Changes to a minibinder for a cyclic nucleotide-binding domain-containing protein

The target is a cyclic nucleotide-binding domain-containing protein from Pseudomonadota, and the sequence shown may be one domain of it: MNAPLPAVLRFDIQGLAAAITHSHASDALRCQFTQQQWEILAGYMQPFAMQPGQVLIERGSNDQTLYFIESGTLSVHYEDDKGRIRLALVASGTVIGEGAFFSRLPRNATVQASNASKVWCLTALRFKELANRHSPIALELTLAMGGVLAKRLYNRPKRVAVT

The binder is a minibinder of 85 residues, and its starting sequence is: GIEDLRREAERLFNRLLNSDDRNAKELALAIFEIIAKIQEYAQDRRDGRDGGDRRRGRRRLRELISLFFNLFDILLSAFRRHQRQ

Backbone model:
């Protein structure tokens, strides 16, 4: 079968925008972008599809790439404060990888697709370029991801985890 | 030095807390929680109440301290870039 779609192929960023806008999850990404701002942001990201069981993030890796979930559900295997491995589920309409992005530490959890999923990738290098060229978008996105971090950290009831 | 960094941290925290942006307010509360956890883990290490797993306790403390400082740096950078517009 064919290789994954190249970065320039046509996923529609409005799918991600809709997922974010309509999410009711406590850890939903809360950002308000105009259509033009979404199109600008899309130019810094690469979308791709995932199959069930496909690993997106491995615990211990040194990587600060952010992933935004347009569709599907991802599982997060993390270590709780007592050293026990726990499972959390992450729905569409949010970001994953925010923990390593903010902390600059290796990944603290393994993340994989529970079902067919569509995600948008934003590398640390492309985020820096976005911040240099479009600082209002980067500030809004940074604050929105900070809100996700806060929700996952502050409301760490047994079903959400910082990733 | 240290006094200047503390003042800058206090200004950032107050800016977040007093913002009309809900993400900013929630992030301010998270920063408070991170500080409280750092203090809790540091106290547990001094008292020897880390549950007997010093390696896990030390790792958790290091992770929280790194999160605090890097989160702070990232936020300051984002605000400074925005002001330069």
């Amino acid at each position: 079968m064919n290789a994954p779609l190249p970065a320039v192929l046509r996923f529609d960023i409005q799918g991600l925008a809709a997922a974010i806008t309509h999410s009711h999850a406590s850890d939903a990404l809360r950002c308000q972008f105009t259509q033009q701002q979404w199109e600008i942001l899309a130019g810094y990201m690469q979308p791709f599809a995932m199959q069930p069981g496909q690993v997106l993030i491995e615990r211990g890796s040194n990587d600060q790439t952010l992933y935004f979930i347009e569709s599907g559900t991802l599982s997060v295997h993390y270590e709780d404060d007592k050293g026990r491995i726990r499972l959390a589920l992450v729905a569409s309409g949010t970001v994953i990888g925010e923990g390593a992005f903010f902390s600059r530490l290796p990944r603290n959890a393994t993340v994989q697709a529970s079902n067919a999923s569509k995600v948008w990738c934003l590398t640390a290098l492309r985020f820096k370029e976005l911040a240099n060229r479009h600082s209002p978008i980067a500030l809004e996105l940074t604050l929105a991801m900070g809100g996700v971090l806060a929700k996952r950290l502050y409301n760490r009831p047994k079903r959400v985890a910082v990733t | 030095g240290i006094e200047d960094l503390r003042r800058e941290a206090e200004r950032l925290f107050n800016r977040l807390l007093n913002s009309d942006d809900r993400n900013a307010k929630e992030l301010a509360l998270a920063i408070f929680e991170i500080i409280a956890k750092i203090q809790e883990y540091a106290q547990d290490r001094r008292d020897g109440r880390d549950g007997g797993d010093r390696r896990r306790g030390r790792r958790r403390l290091r992770e929280l301290i790194s999160l605090f400082f890097n989160l702070f740096d990232i936020l300051l950078s984002a605000f400074r870039r925005h002001q330069r517009q």

All the structures here, and all the shifts in binding, come from a model that predicts structures; none has been measured.

The first variant makes the change L to R at position 67, in the binder's third helix. In the starting design, L67 packs against F102 and S103 of the target. Computed for L to R at position 67: much weaker binding to the target. The model finds no reliable placement for R67, so its new contacts can't be read. A likely reason is that a charged side chain sits poorly where leucine had been resting against a phenylalanine. L67 stays.

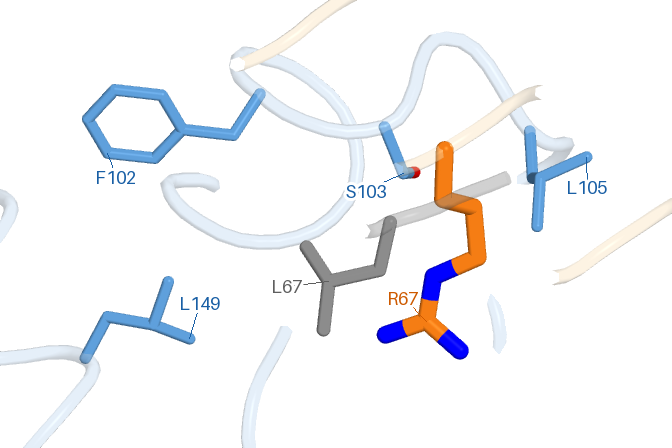
L to R at position 67, with the old side chain in gray, the new one in orange and target residues F102, S103, L105 and L149 in blue. Throughout, dashed lines are the polar contacts of just the one model drawn; the text follows the consensus of the predictions, so the two can differ.

The next variant carries L to V at position 16, in the binder's first helix. L16 comes only lightly into contact with the target, near L143. For this variant, predicted affinity for the target relative to the running best falls steeply. V16 has no dependable position in the model. Valine is a little smaller than leucine, but so slight a contact doesn't explain so large a drop, and the cause remains open. The running best keeps L16.

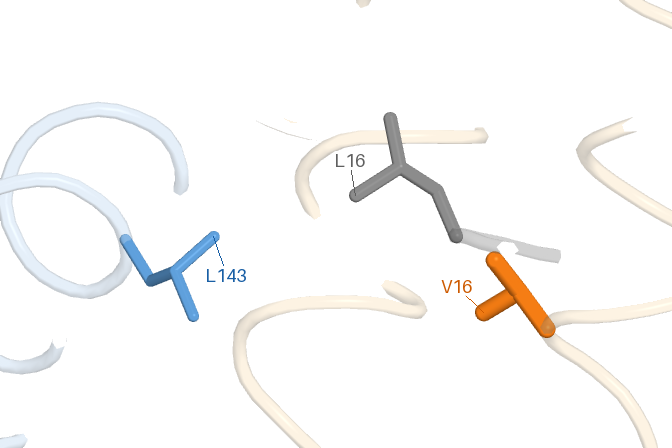
L to V at position 16, shown with target residue L143.

At position 26, in the second helix, the change is E to W. E26 forms salt bridges with R30 and K151 of the target and also lies against K151. For the E26W variant, the predicted strength of binding shrinks by a wide margin. W26 now packs on K151 and Y154, while elsewhere the binder's L71 loses its contact with L149 and I74 loses R104. The probable cost is the negative charge: tryptophan offers plenty of surface but can't pair with two basic residues. E26 is retained.

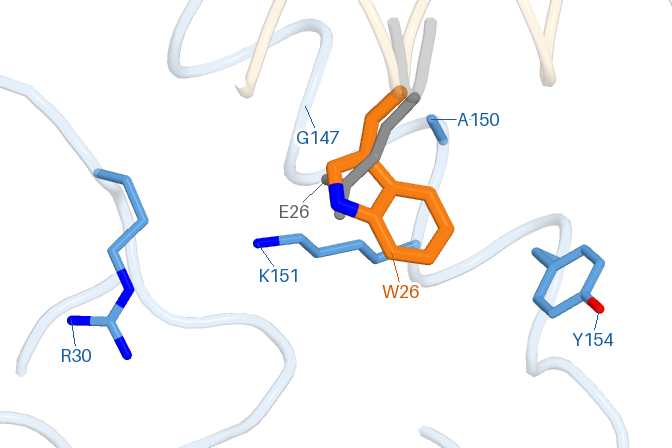
E to W at position 26, shown with target residues R30, G147, A150, K151 and Y154.

Position 64, in the third helix, changes from L to Y. L64 has no lasting contact with the target. The L64Y variant probably binds more strongly, a plain gain in the prediction. Y64 itself makes only a glancing approach to D81 and R156. The clearer additions are in the second helix, where the backbone of L29 hydrogen-bonds to Y154 and the side chains of L29 and E33 pack on the same residue. Tyrosine's polar hydroxyl may suit the charged surroundings better than leucine does, though its own contacts are too faint to settle the point. Y64 is carried forward.

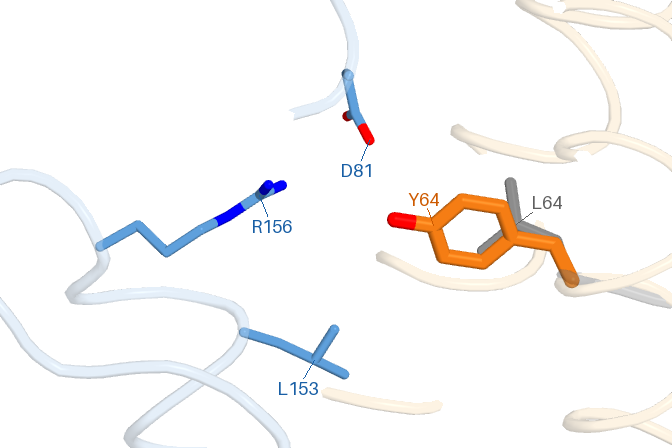
L to Y at position 64, shown with target residues D81, L153 and R156.

Four residues earlier in the same helix, the change is R to F at position 60. R60 hydrogen-bonds to the backbone of E79 and D80 and forms a salt bridge with D81. The binder is altered by this change, and its predicted grip on the target is thereby greatly loosened. F60 packs on D80 and D81. Other contacts are gained, including a hydrogen bond from E63 to N108, and others are lost, including N23 on A144, L29 on Y154 and S66 on L105. Phenylalanine probably fails here because it has no charge to offer an acidic patch. R60 remains.

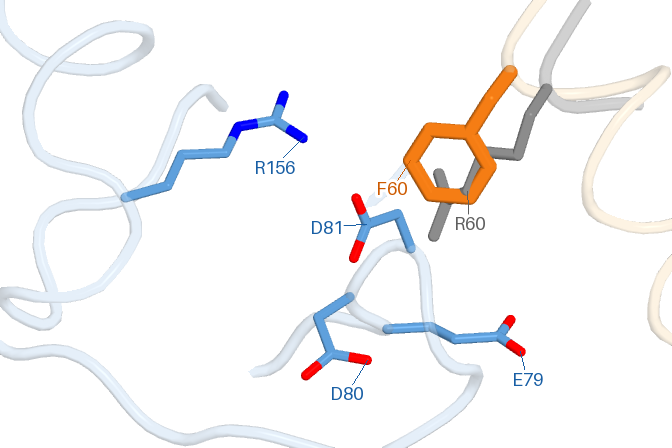
R to F at position 60, shown with target residues E79, D80, D81 and R156.

Position 67 is now changed from L to I. L67 still packs on F102 and S103. Relative to the running best, L67I makes the predicted interaction with the target much weaker. Yet I67 keeps both contacts and adds L149, and N70 gains contacts with F102. On the other side of the balance, L29 loses its contacts with Y154, and I34 no longer packs on L153. Isoleucine is as greasy as leucine but branches differently, so shape may matter here; the contacts alone don't account for the size of the loss. The running best still has L67.

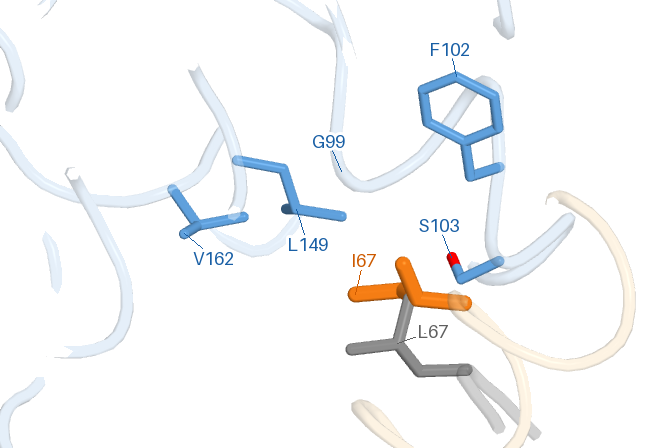
L to I at position 67, shown with target residues G99, F102, S103, L149 and V162.

Position 64 is tested with the change Y to F, which removes only the hydroxyl. Y64 lies at the edge of contact with D81 and R156. Computed for Y to F at position 64: far weaker binding to the target. F64 can't be placed with confidence. The loss is consistent with a polar group being useful beside charged residues, but the original leucine lacked a hydroxyl too and fell less far behind tyrosine, so this can't be the whole story. Y64 stays in place.

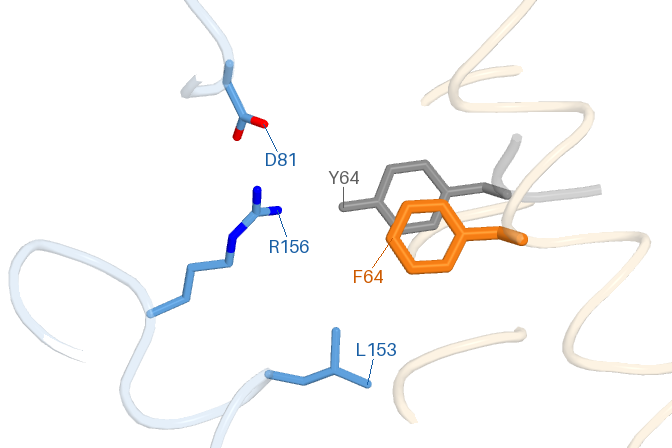
Y to F at position 64, shown with target residues D81, L153 and R156.

The change E to Q at position 63, in the third helix, swaps a charged side chain for a neutral one of nearly the same size. E63 packs on L105. For this variant, predicted affinity for the target relative to the running best stays about level. Q63 packs on L105 just as glutamate does, although L29 and E33 both lose their packing on Y154. The charge at position 63 seems to matter little, as might be expected when the partner is a leucine. The running best keeps E63.

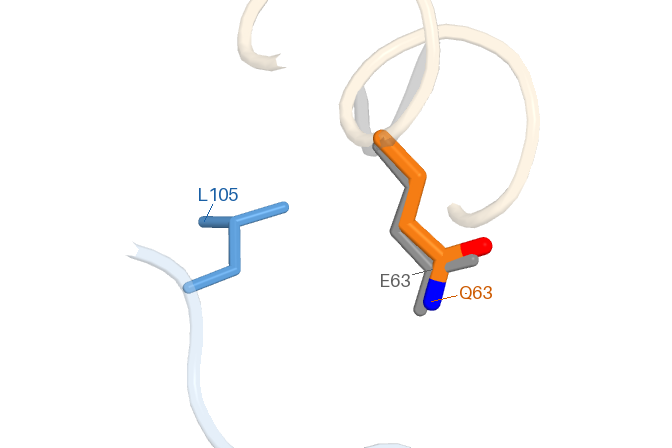
E to Q at position 63, shown with target residue L105.

Further along the third helix, the change is I to R at position 74. I74 packs on F101 and F102, two neighboring aromatic residues of the target. For the I74R variant, the predicted strength of binding shrinks severely. R74 takes up no position the model trusts. Putting a positive charge in place of a hydrophobic side chain beside two phenylalanines is the likely problem. I74 is kept.

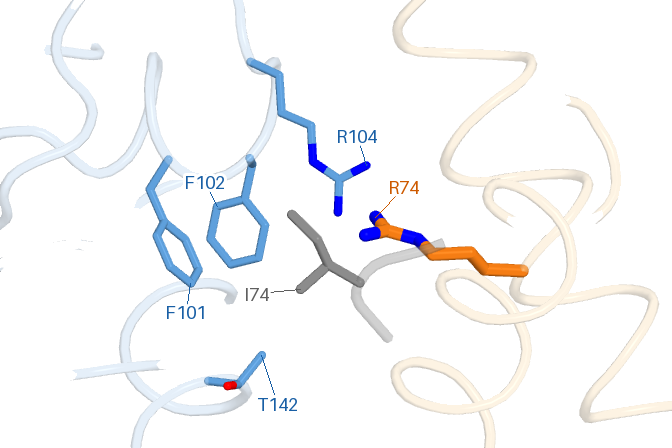
I to R at position 74, with the variant laid onto the earlier design's pose and target residues F101, F102, R104 and T142 shown.

The same position then takes the change I to L. As before, I74 is in contact with F101 and F102. The I74L variant probably binds much less strongly. The pose of L74 is too uncertain to interpret. Leucine is hydrophobic and the same size as isoleucine, so greasiness alone doesn't seem to be enough at position 74; the shape of the side chain may count as well. I74 holds its place.

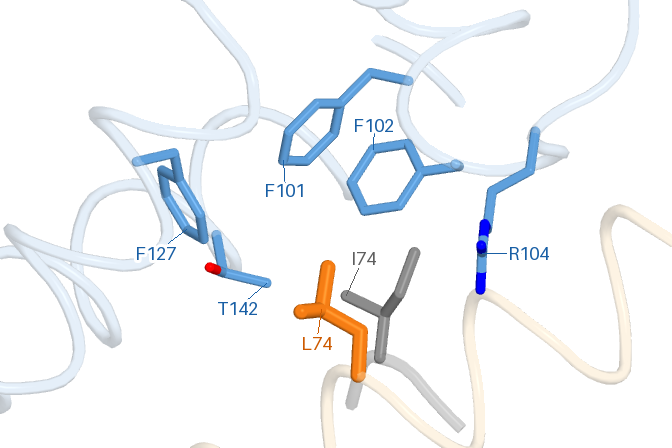
I to L at position 74, shown with target residues F101, F102, R104, F127 and T142.

In the second helix, A to M at position 30 puts a long side chain where there was a very short one. A30 packs on A150 of the target. The binder is altered by this change, and its predicted grip on the target is thereby loosened considerably. No trustworthy placement emerges for M30. Methionine is hydrophobic, as alanine is, so its extra bulk is the likelier trouble where the partner is itself a small alanine. The running best retains A30.

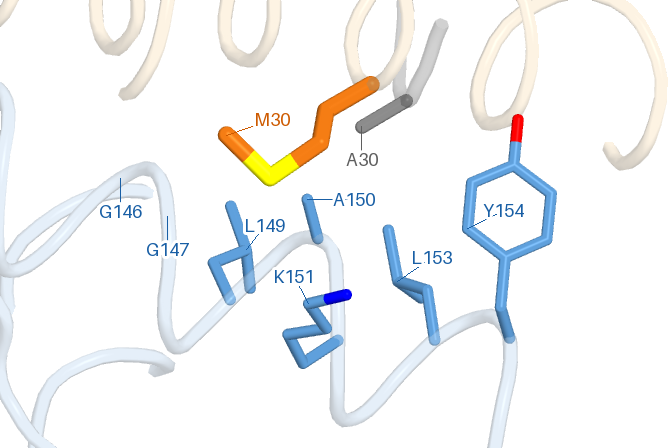
A to M at position 30, with the variant laid onto the earlier design's pose and target residues G146, G147, L149, A150, K151, L153 and Y154 shown.

Position 23, near the start of the second helix, changes from N to M. The side chain of N23 hydrogen-bonds to the backbone of R30 and packs on L143 and A144. Relative to the running best, N23M makes the predicted interaction with the target far weaker. The model leaves M23 without a settled position. Methionine can rest against hydrophobic neighbors but can't replace asparagine's hydrogen bond, which probably explains at least part of the loss. N23 stays.

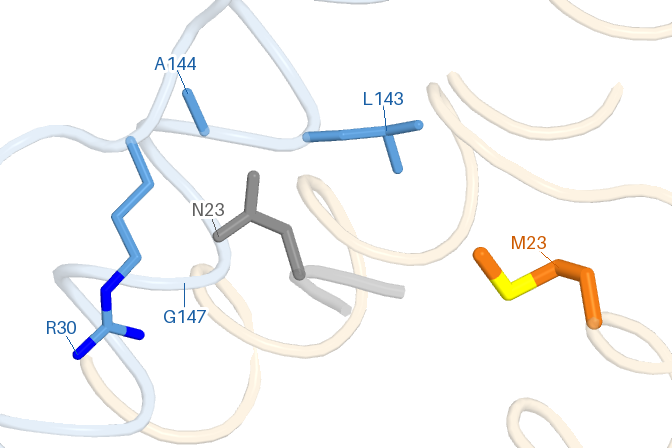
N to M at position 23, with the variant laid onto the earlier design's pose and target residues R30, L143, A144 and G147 shown.

An aromatic side chain comes next at this position, with the change N to F. N23 still bonds to the backbone of R30 and touches L143 and A144. Computed for N to F at position 23: much weaker binding to the target. F23 is not confidently positioned. Phenylalanine, like methionine, is larger than asparagine and lacks its hydrogen-bonding group, and either difference could be to blame. The running best is unchanged.

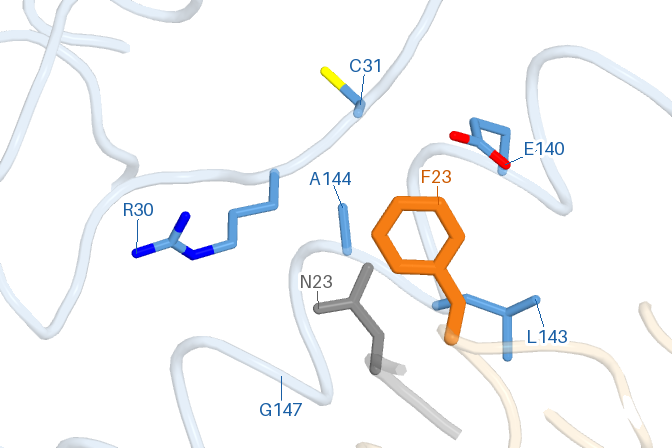
N to F at position 23, shown with target residues R30, C31, E140, L143, A144 and G147.

One turn further along the second helix, the change is L to N at position 27. L27 packs on G146 of the target. For the L27N variant, predicted affinity for the target relative to the running best falls sharply. N27 has no pose that can be relied on. A polar side chain probably makes a poor substitute for a hydrophobic one at this packed spot. L27 remains.

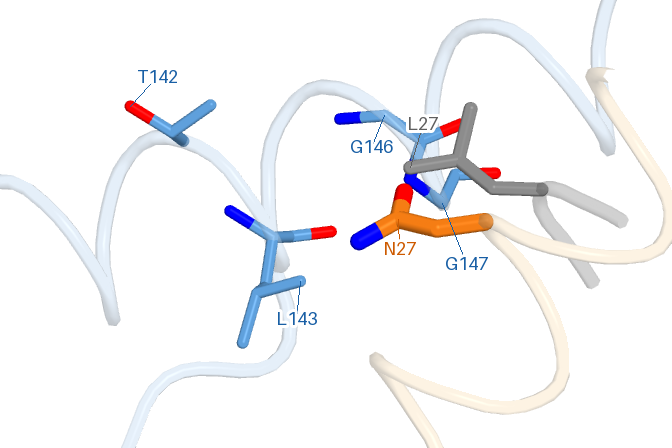
L to N at position 27, shown with target residues T142, L143, G146 and G147.

Position 23 also takes the change N to K. The contacts at stake are the hydrogen bond to the backbone of R30 and the packing on L143 and A144. For the N23K variant, the predicted strength of binding shrinks markedly. K23 can't be located with any certainty. Lysine can form hydrogen bonds, but it is longer than asparagine and brings a positive charge close to R30, which probably counts against it. N23 is kept.

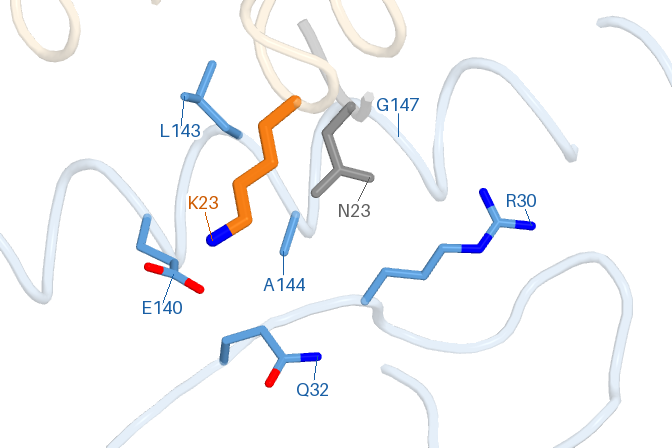
N to K at position 23, with the variant laid onto the earlier design's pose and target residues R30, Q32, E140, L143, A144 and G147 shown.

In the third helix, the change is N to Y at position 70. N70 hydrogen-bonds to the backbone of S103 and to R104, and packs on both residues. The N70Y variant probably binds far less strongly. Y70 is left without a convincing placement. Tyrosine can form hydrogen bonds too, so its much larger ring is the likelier obstacle where a compact side chain had fitted. N70 stays in the running best.

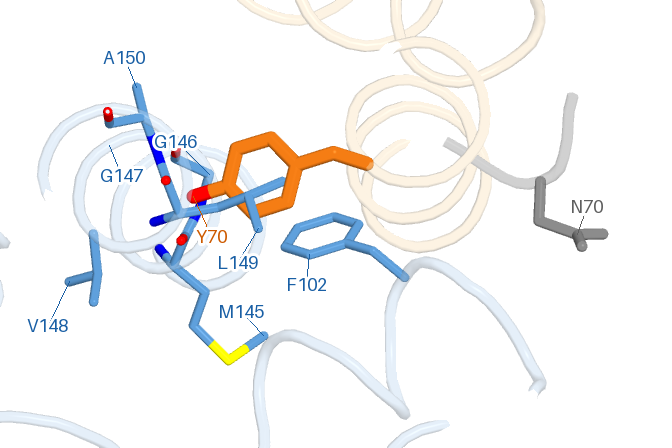
N to Y at position 70, with the variant laid onto the earlier design's pose and target residues F102, M145, G146, G147, V148, L149 and A150 shown.

Near the end of the third helix, H to V at position 82 replaces an aromatic, polar side chain with a small hydrophobic one. H82 packs on P136 and L139. The binder is altered by this change, and its predicted grip on the target is thereby tightened, a plain improvement. V82 keeps the contact with L139 and exchanges P136 for S135. A compact hydrophobic side chain probably suits L139 better than histidine does. V82 joins Y64 in the running best.

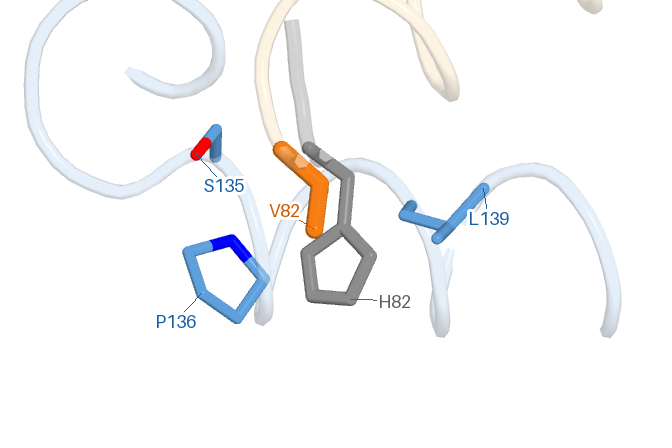
H to V at position 82, shown with target residues S135, P136 and L139.

With V82 in place, E to Q at position 63 is tried on the new background. E63 packs on L105. Relative to the running best, E63Q makes the predicted interaction with the target neither clearly stronger nor clearly weaker. Q63 packs on L105 in the same way. The result matches the one seen before V82 was introduced, and it again suggests that charge matters little here. E63 is kept.

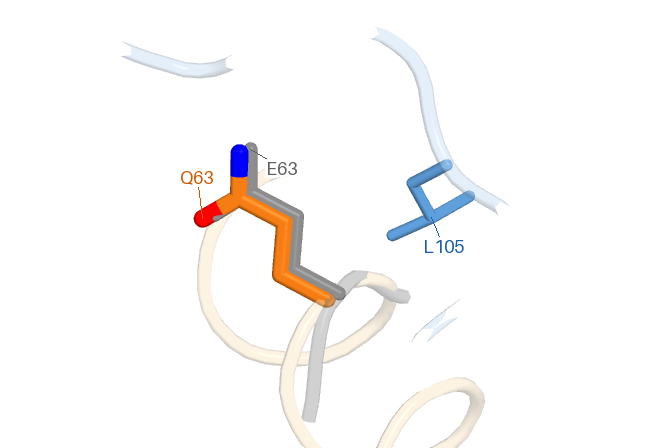
E to Q at position 63, shown with target residue L105.

The best design overall is therefore the starting sequence with two changes, L to Y at position 64 and H to V at position 82, and it is predicted to bind better than the start: GIEDLRREAERLFNRLLNSDDRNAKELALAIFEIIAKIQEYAQDRRDGRDGGDRRRGRRRLREYISLFFNLFDILLSAFRRVQRQ

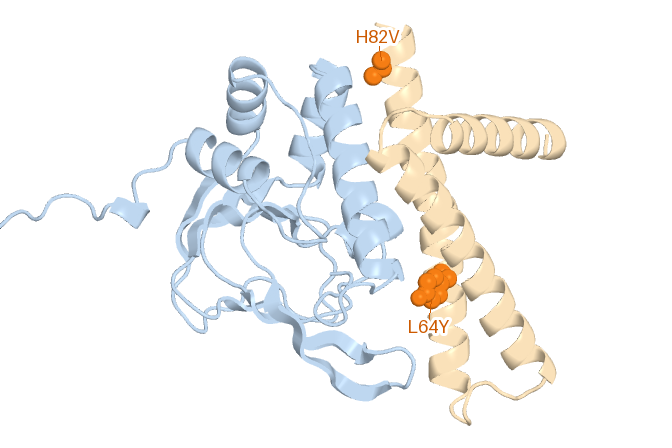
The whole final complex, with the target in pale blue, the binder in pale orange and the side chains that differ from the start as orange spheres.

What the predictions favor is a binder whose second and third helices carry the interface. In the second helix, position 23 calls for asparagine, which reaches the backbone of R30; methionine, phenylalanine and lysine all do badly there. Position 26 wants a negative charge for K151, position 27 a hydrophobic side chain against G146, and position 30 something as small as alanine beside A150.

In the third helix, position 60 wants arginine facing the acidic stretch E79 to D81. Leucine at 67 and isoleucine at 74 meet the phenylalanines F101 and F102, and neither tolerates arginine or even a swap between leucine and isoleucine. Position 70 favors asparagine at S103 and R104. Position 82 prefers valine to histidine near L139, and position 64 prefers tyrosine to leucine or phenylalanine, for reasons the contacts only partly show. Position 63 is forgiving, since glutamate and glutamine serve about equally well against L105. In the first helix, L16 is worth keeping despite its slight contact.

The things to avoid are charge against the phenylalanines, bulk where alanine or asparagine fits, and the loss of charges that pair with the target's own. Most of these positions were tested with only one or two replacements, so the preferences are best taken as predicted tendencies.